User: What surface does my minibinder cover on its target, a STAS domain-containing protein from Bacilli?

Target: MAKMQIQIEKDSNEIKYISILRKNTKKSISEIRELINNKDFLLSYNLLEIDELLEMKKIVGILLDAGAKVHLFEDNREVSIELLNNLIESHFDTQRYREEIDEQRFKED

Starting binder: MSAERRRLIRRLANYTPSLAFHKRAFRAASRRVAAGDDSPETIRERKIALMMVFLYTREIRKILRKLRQ

Predicted starting complex, target first:
């Protein structure tokens, strides 16, 4: 199953990142610190679920605003932050296009 | 070599296997549909795989164009 994942680099602002992640996830302070220290994924969300992608975008935005260096992955391969936005846009474009075709061209069947 | 060019080369190296993966996923889901699997999960997997193929194809083309400059 395809996953979108993030990790962040440890730096002097780590306390801010832990606070953000604790507030926006169900992870404990110690779990978040360990994930950062080990360069493990802080989030691993289902690429098929638009609501999870939107939540990831929200959290990534807050972390970037706090000064974090965020690394985004698709199934363990690093991708740009722009790709997450393009993926979200593609979910909406694909859904809207199919609904228009189904309503206008295929409903007569 | 510039920092931008190194970043683009690294992205290309990451995106190429991602494109190949989603092409395989599309073919596998398409074979399941052709065999009669019409479950919502399989249909969604096929749709998303194709969307990811188009996404990575477009991004790779952008990278290649920038690298030729």

Advisor: Its two helices cover the target's strand residue Glu74, the loop from Arg77 to Ser80, a helical face running from Leu83 to Arg98, and a loop bearing Leu47 and Leu48. All structures and outcomes here are computational predictions, not measurements.

User: Each trial alters the best binder so far, the incumbent. Is the effect of Leu55Met on affinity positive, negative, or null?

Advisor: Negative, by prediction. Binder Leu55 nestles against target Leu83, Asn86 and Leu87, and the variant cannot be placed reliably. Branched leucine probably fits this patch better than flexible methionine.

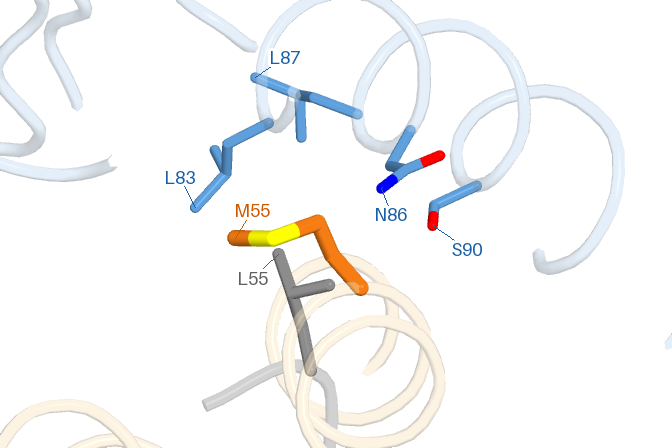
Leu55Met, with the old side chain gray, the new one orange, and target Leu83, Asn86, Leu87 and Ser90 blue. These views use one predicted model apiece and draw its polar contacts as dashes; some don't hold up in repeat predictions, and the text doesn't count them.

User: Is binding lower or higher after Ser18Asp?

Advisor: Predicted to be lower. The serine grazes target Glu74 and Arg77. The variant's placement is uncertain, but Glu74 may repel the added negative charge.

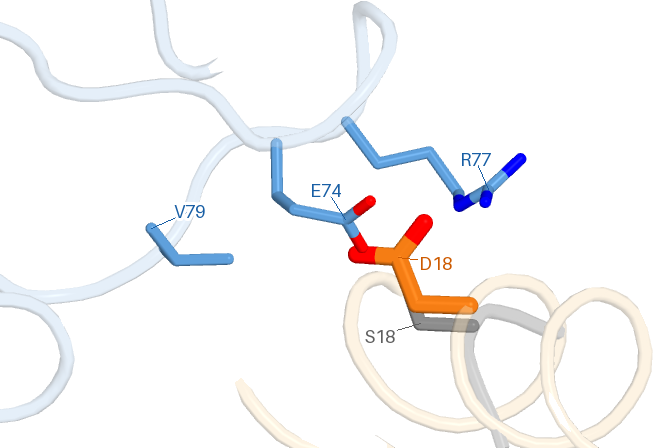
Ser18Asp, overlaid beside target Glu74, Arg77 and Val79.

User: Would ordering Tyr15Leu/Pro17Tyr give me a better binder?

Advisor: No, a worse one is expected. Binder Tyr15 lies against target Val79 and Leu83 and hydrogen bonds to the backbone and side chain of Ser80, while binder Pro17 rests on target Arg77. No dependable arrangement emerges, and either substitution could be responsible.

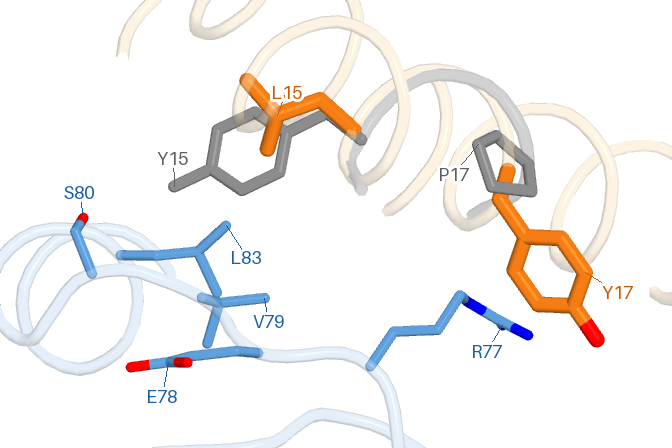
Tyr15Leu/Pro17Tyr, overlaid beside target Arg77, Val79, Ser80 and Leu83.

User: With Leu55Met/Arg58Asn, would the complex be more or less stable?

Advisor: Less stable, as modelled, with uncertain geometry. Binder Arg58 only brushes target Ser90. Leu55Met is already unfavorable alone, and the asparagine does not rescue it.

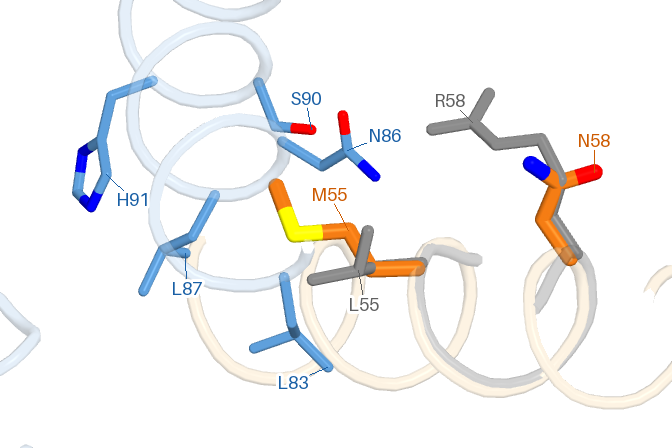
Leu55Met/Arg58Asn, overlaid beside target Leu83, Asn86, Leu87 and Ser90.

User: What effect does Tyr15Leu/Met52Gln have on affinity?

Advisor: A negative one, by prediction. Binder Met52 sits against target Leu47, Glu74 and Leu87. Polar glutamine may suit those leucines poorly, but the tyrosine is also gone and the new contacts are unresolved.

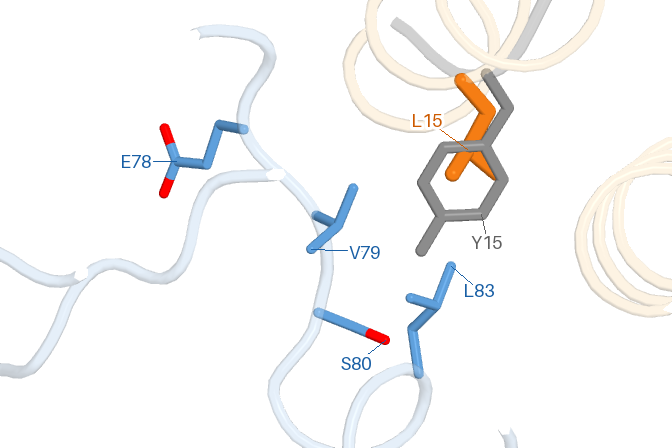
Tyr15Leu, overlaid beside target Val79, Ser80 and Leu83.

User: Does Ile48Val/Tyr56Arg lower or raise binding?

Advisor: It lowers predicted binding. Binder Ile48 touches target Leu48, while binder Tyr56 hydrogen bonds to target Glu74 and leans on Val79 and Leu83. Arginine may replace that ring poorly, though the variant has no clear placement and neither substitution is isolated.

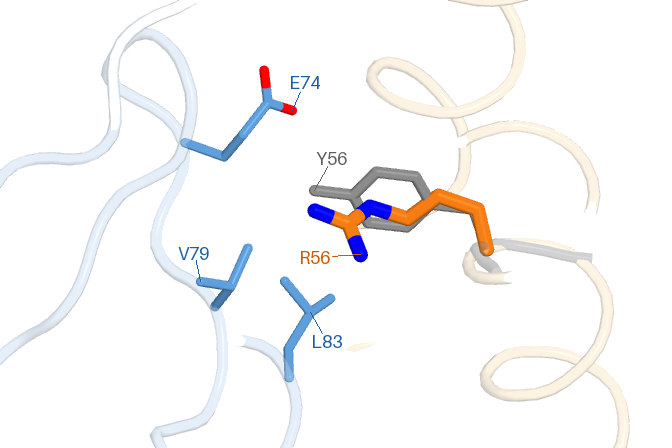
Tyr56Arg, overlaid beside target Glu74, Val79 and Leu83.

User: Would Arg11Leu/Glu45Leu give me a better binder than I have now?

Advisor: Yes, a far better one is predicted, and it becomes the incumbent. Binder position 11 trades a salt bridge with target Glu82 for nonpolar contact with Val79, and binder Asn14 settles against target Arg77. Binder position 45 skims target Leu48 before and after. Closer packing along the loop may help, but the credit belongs to the pair.

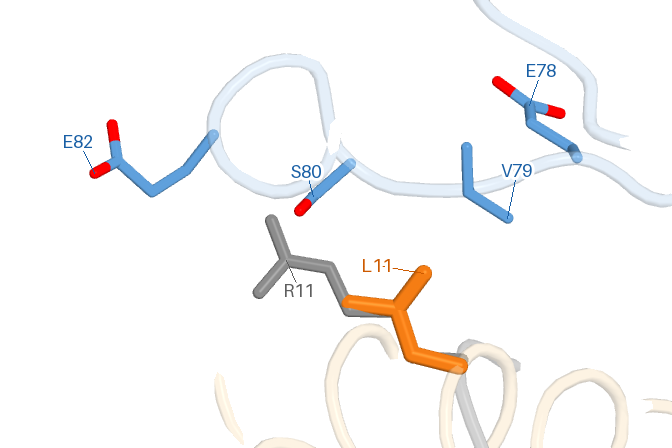
Arg11Leu beside target Glu78, Val79, Ser80 and Glu82.

User: If Tyr15Leu went in alone, would the complex be more or less stable?

Advisor: Much less stable, as computed, with no reliable placement. Leucine lacks both the ring that covers target Val79 and Leu83 and a hydroxyl to offer Ser80. This isolated substitution suggests that the tyrosine is an anchor.

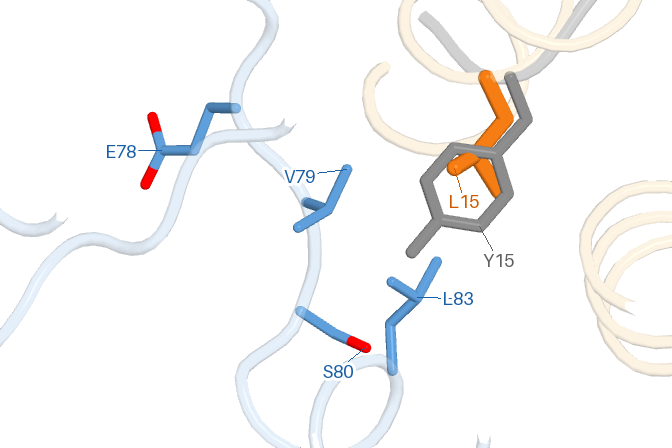
Tyr15Leu, overlaid beside target Glu78, Val79, Ser80 and Leu83.

User: Is Tyr15Lys/Phe21Ile positive, negative, or null for affinity?

Advisor: Strongly negative, by prediction, and the new contacts are unclear. Binder Phe21 has no consistent target contact, so exchanging the anchoring ring for a charged, flexible lysine is the likelier cause.

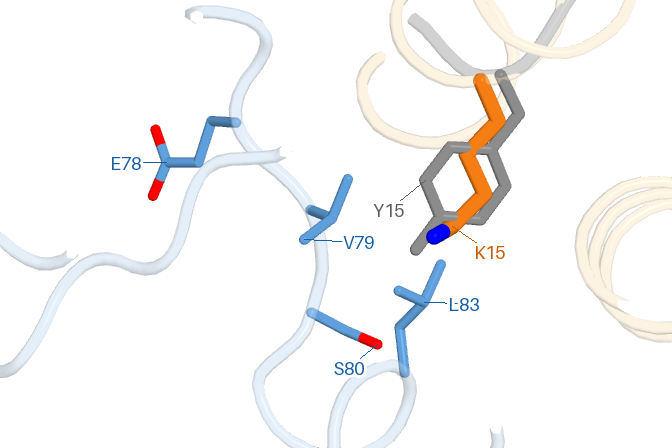
Tyr15Lys, overlaid beside target Val79, Ser80 and Leu83.

User: Is binding lower or higher after Leu11Asn/Tyr15Gln?

Advisor: Far lower in the model, which finds no trustworthy arrangement. Both original side chains lie against target Val79, and polar amides presumably cover that greasy surface poorly.

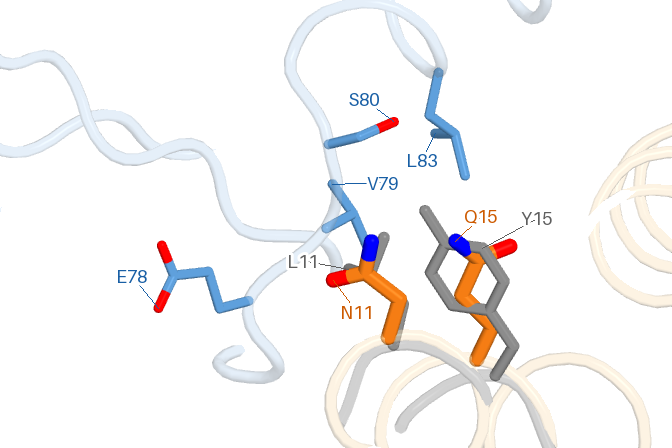
Leu11Asn/Tyr15Gln, overlaid beside target Val79, Ser80 and Leu83.

User: Would ordering Arg44Val/Tyr56Phe get me a better binder?

Advisor: No, a worse one is predicted. Binder Arg44 presses on target Leu48, hydrogen bonds to its backbone and forms a salt bridge with Glu49, whereas valine scarcely reaches Leu48. Binder Phe56 touches target Glu74 and Leu83 but loses the tyrosine's hydrogen bond to Glu74. Binder Ser18 picks up a bond to that glutamate, apparently too little to offset the combined losses.

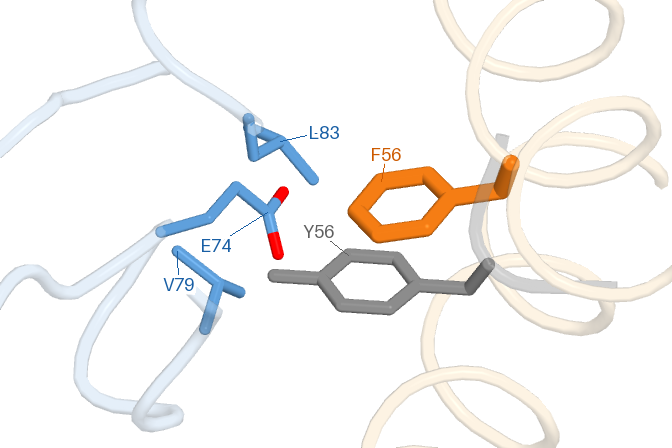
Tyr56Phe beside target Glu74, Val79 and Leu83.

User: Would Ile48Gly make the complex more or less stable?

Advisor: Far more stable, as modelled, so this is the new incumbent. Glycine gives up most of the contact with target Leu48, and binder Met52 leaves target Leu87. Binder Lys62 gains a salt bridge with target Glu82, although binder Glu59 also nears that like charge. Removing bulk may let the helix resettle, but these contacts do not explain so large a gain.

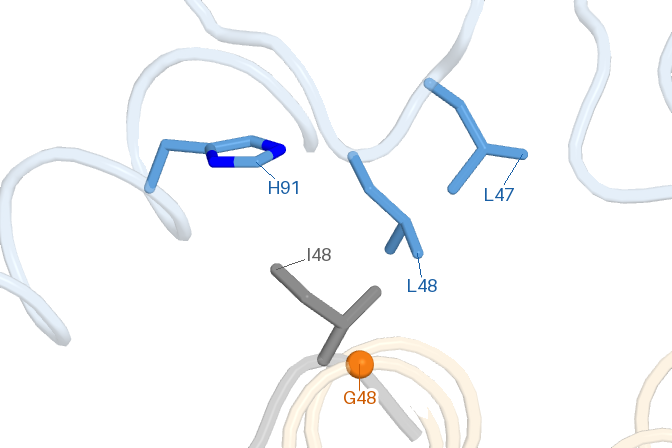
Ile48Gly beside target Leu47, Leu48 and His91.

User: How does Tyr15Gln/Tyr56Trp affect affinity?

Advisor: The predicted effect is strongly negative, with no convincing placement. Glutamine removes the anchoring ring, and bulkier tryptophan may fit poorly between target Glu74 and Leu83. Their shares cannot be separated.

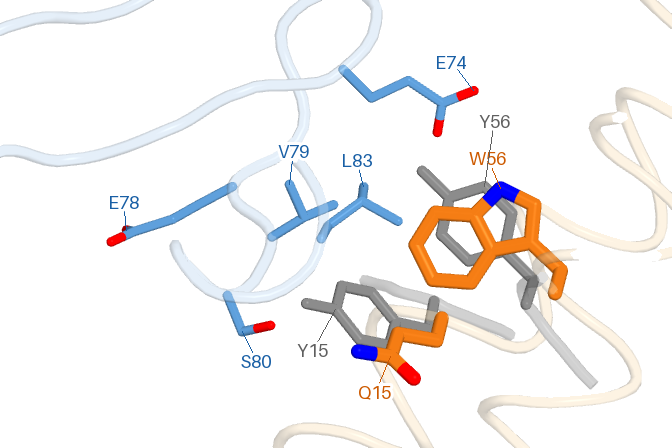
Tyr15Gln/Tyr56Trp beside target Glu74, Val79, Ser80 and Leu83.

User: Is binding lower or higher with Arg7Tyr/Phe21Asp?

Advisor: Higher, by prediction, and both substitutions join the incumbent. Binder Phe21 only grazes target Met1, whereas aspartate forms a salt bridge with target Arg77, which also gains a hydrogen bond from binder Ser18. Binder His22 settles on target Glu74 and binder Met52 returns to target Leu87, while both charge interactions with target Glu82 disappear. Binder position 7 hardly reaches target Ser80 either way, so the aspartate is the likelier contributor, though it is not tried alone.

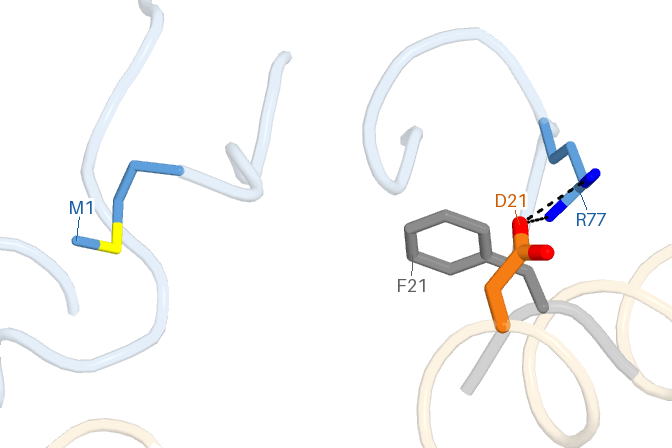
Phe21Asp beside target Met1 and Arg77.

User: Would Leu11Met give me a better binder?

Advisor: No, an equivalent one is expected, so leucine stays. Methionine keeps contact with target Val79 and adds Glu78, while binder Arg58 loses a hydrogen bond to target Ser90. Either nonpolar side chain seems to serve.

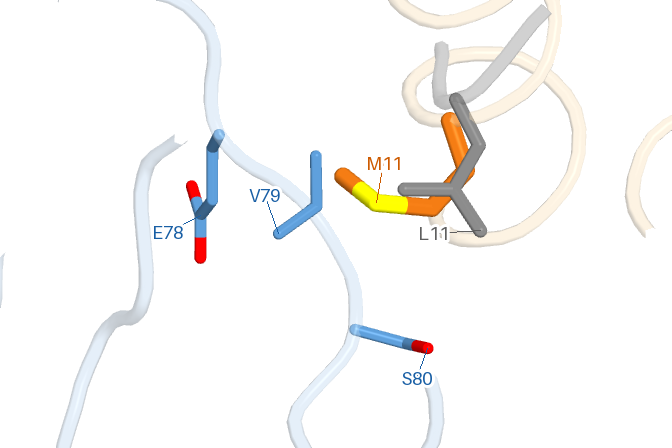
Leu11Met beside target Glu78, Val79 and Ser80.

User: If Glu41Val went in, would the complex be more or less stable?

Advisor: Much less stable, as computed. The glutamate just brushes target Met1, valine makes no lasting contact, and the binder sits differently on the target. The local contacts do not explain this loss.

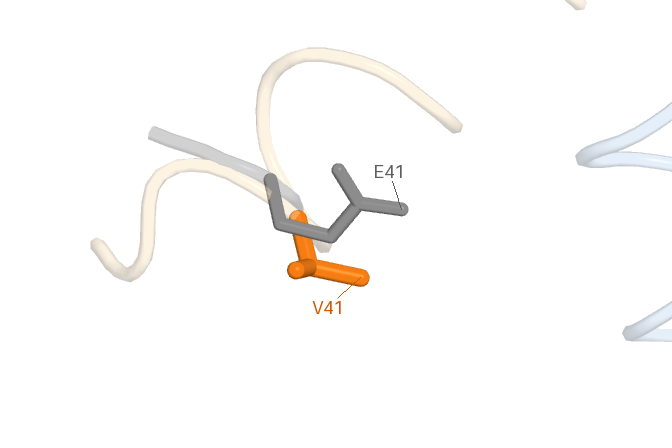
Glu41Val, with the earlier binder superimposed and no target residue near enough to draw.

User: Which design ranks best overall?

Advisor: The one carrying Arg7Tyr/Arg11Leu/Phe21Asp/Glu45Leu/Ile48Gly. It is predicted to bind far better than the start, with a confidently modelled interface.

Final binder: MSAERRYLIRLLANYTPSLADHKRAFRAASRRVAAGDDSPETIRLRKGALMMVFLYTREIRKILRKLRQ

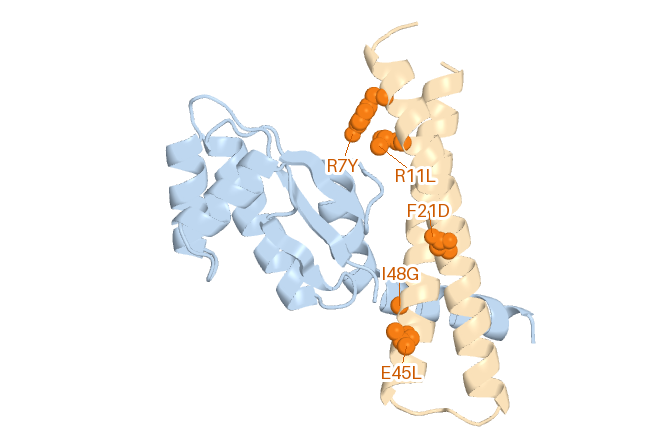
The whole final complex, with the target pale blue, the binder pale orange and side chains that differ from the start as orange spheres.

User: What does this target want from a binder?

Advisor: On the binder's first helix, the predictions favor Tyr15 against target Val79, Ser80 and Leu83, leucine or methionine at position 11 over target Val79, and probably aspartate at position 21 facing target Arg77.

On the second helix, they favor Leu55 against the target's helical face and glycine over isoleucine at position 48. With less direct evidence, they support keeping binder Met52 against target Leu47 and Leu87, binder Tyr56 bonded to target Glu74, and binder Arg44 paired with target Glu49.

They disfavor replacing binder Tyr15, which ranks worse in every variant tried, and putting aspartate at binder position 18, methionine at 55 or valine at 41.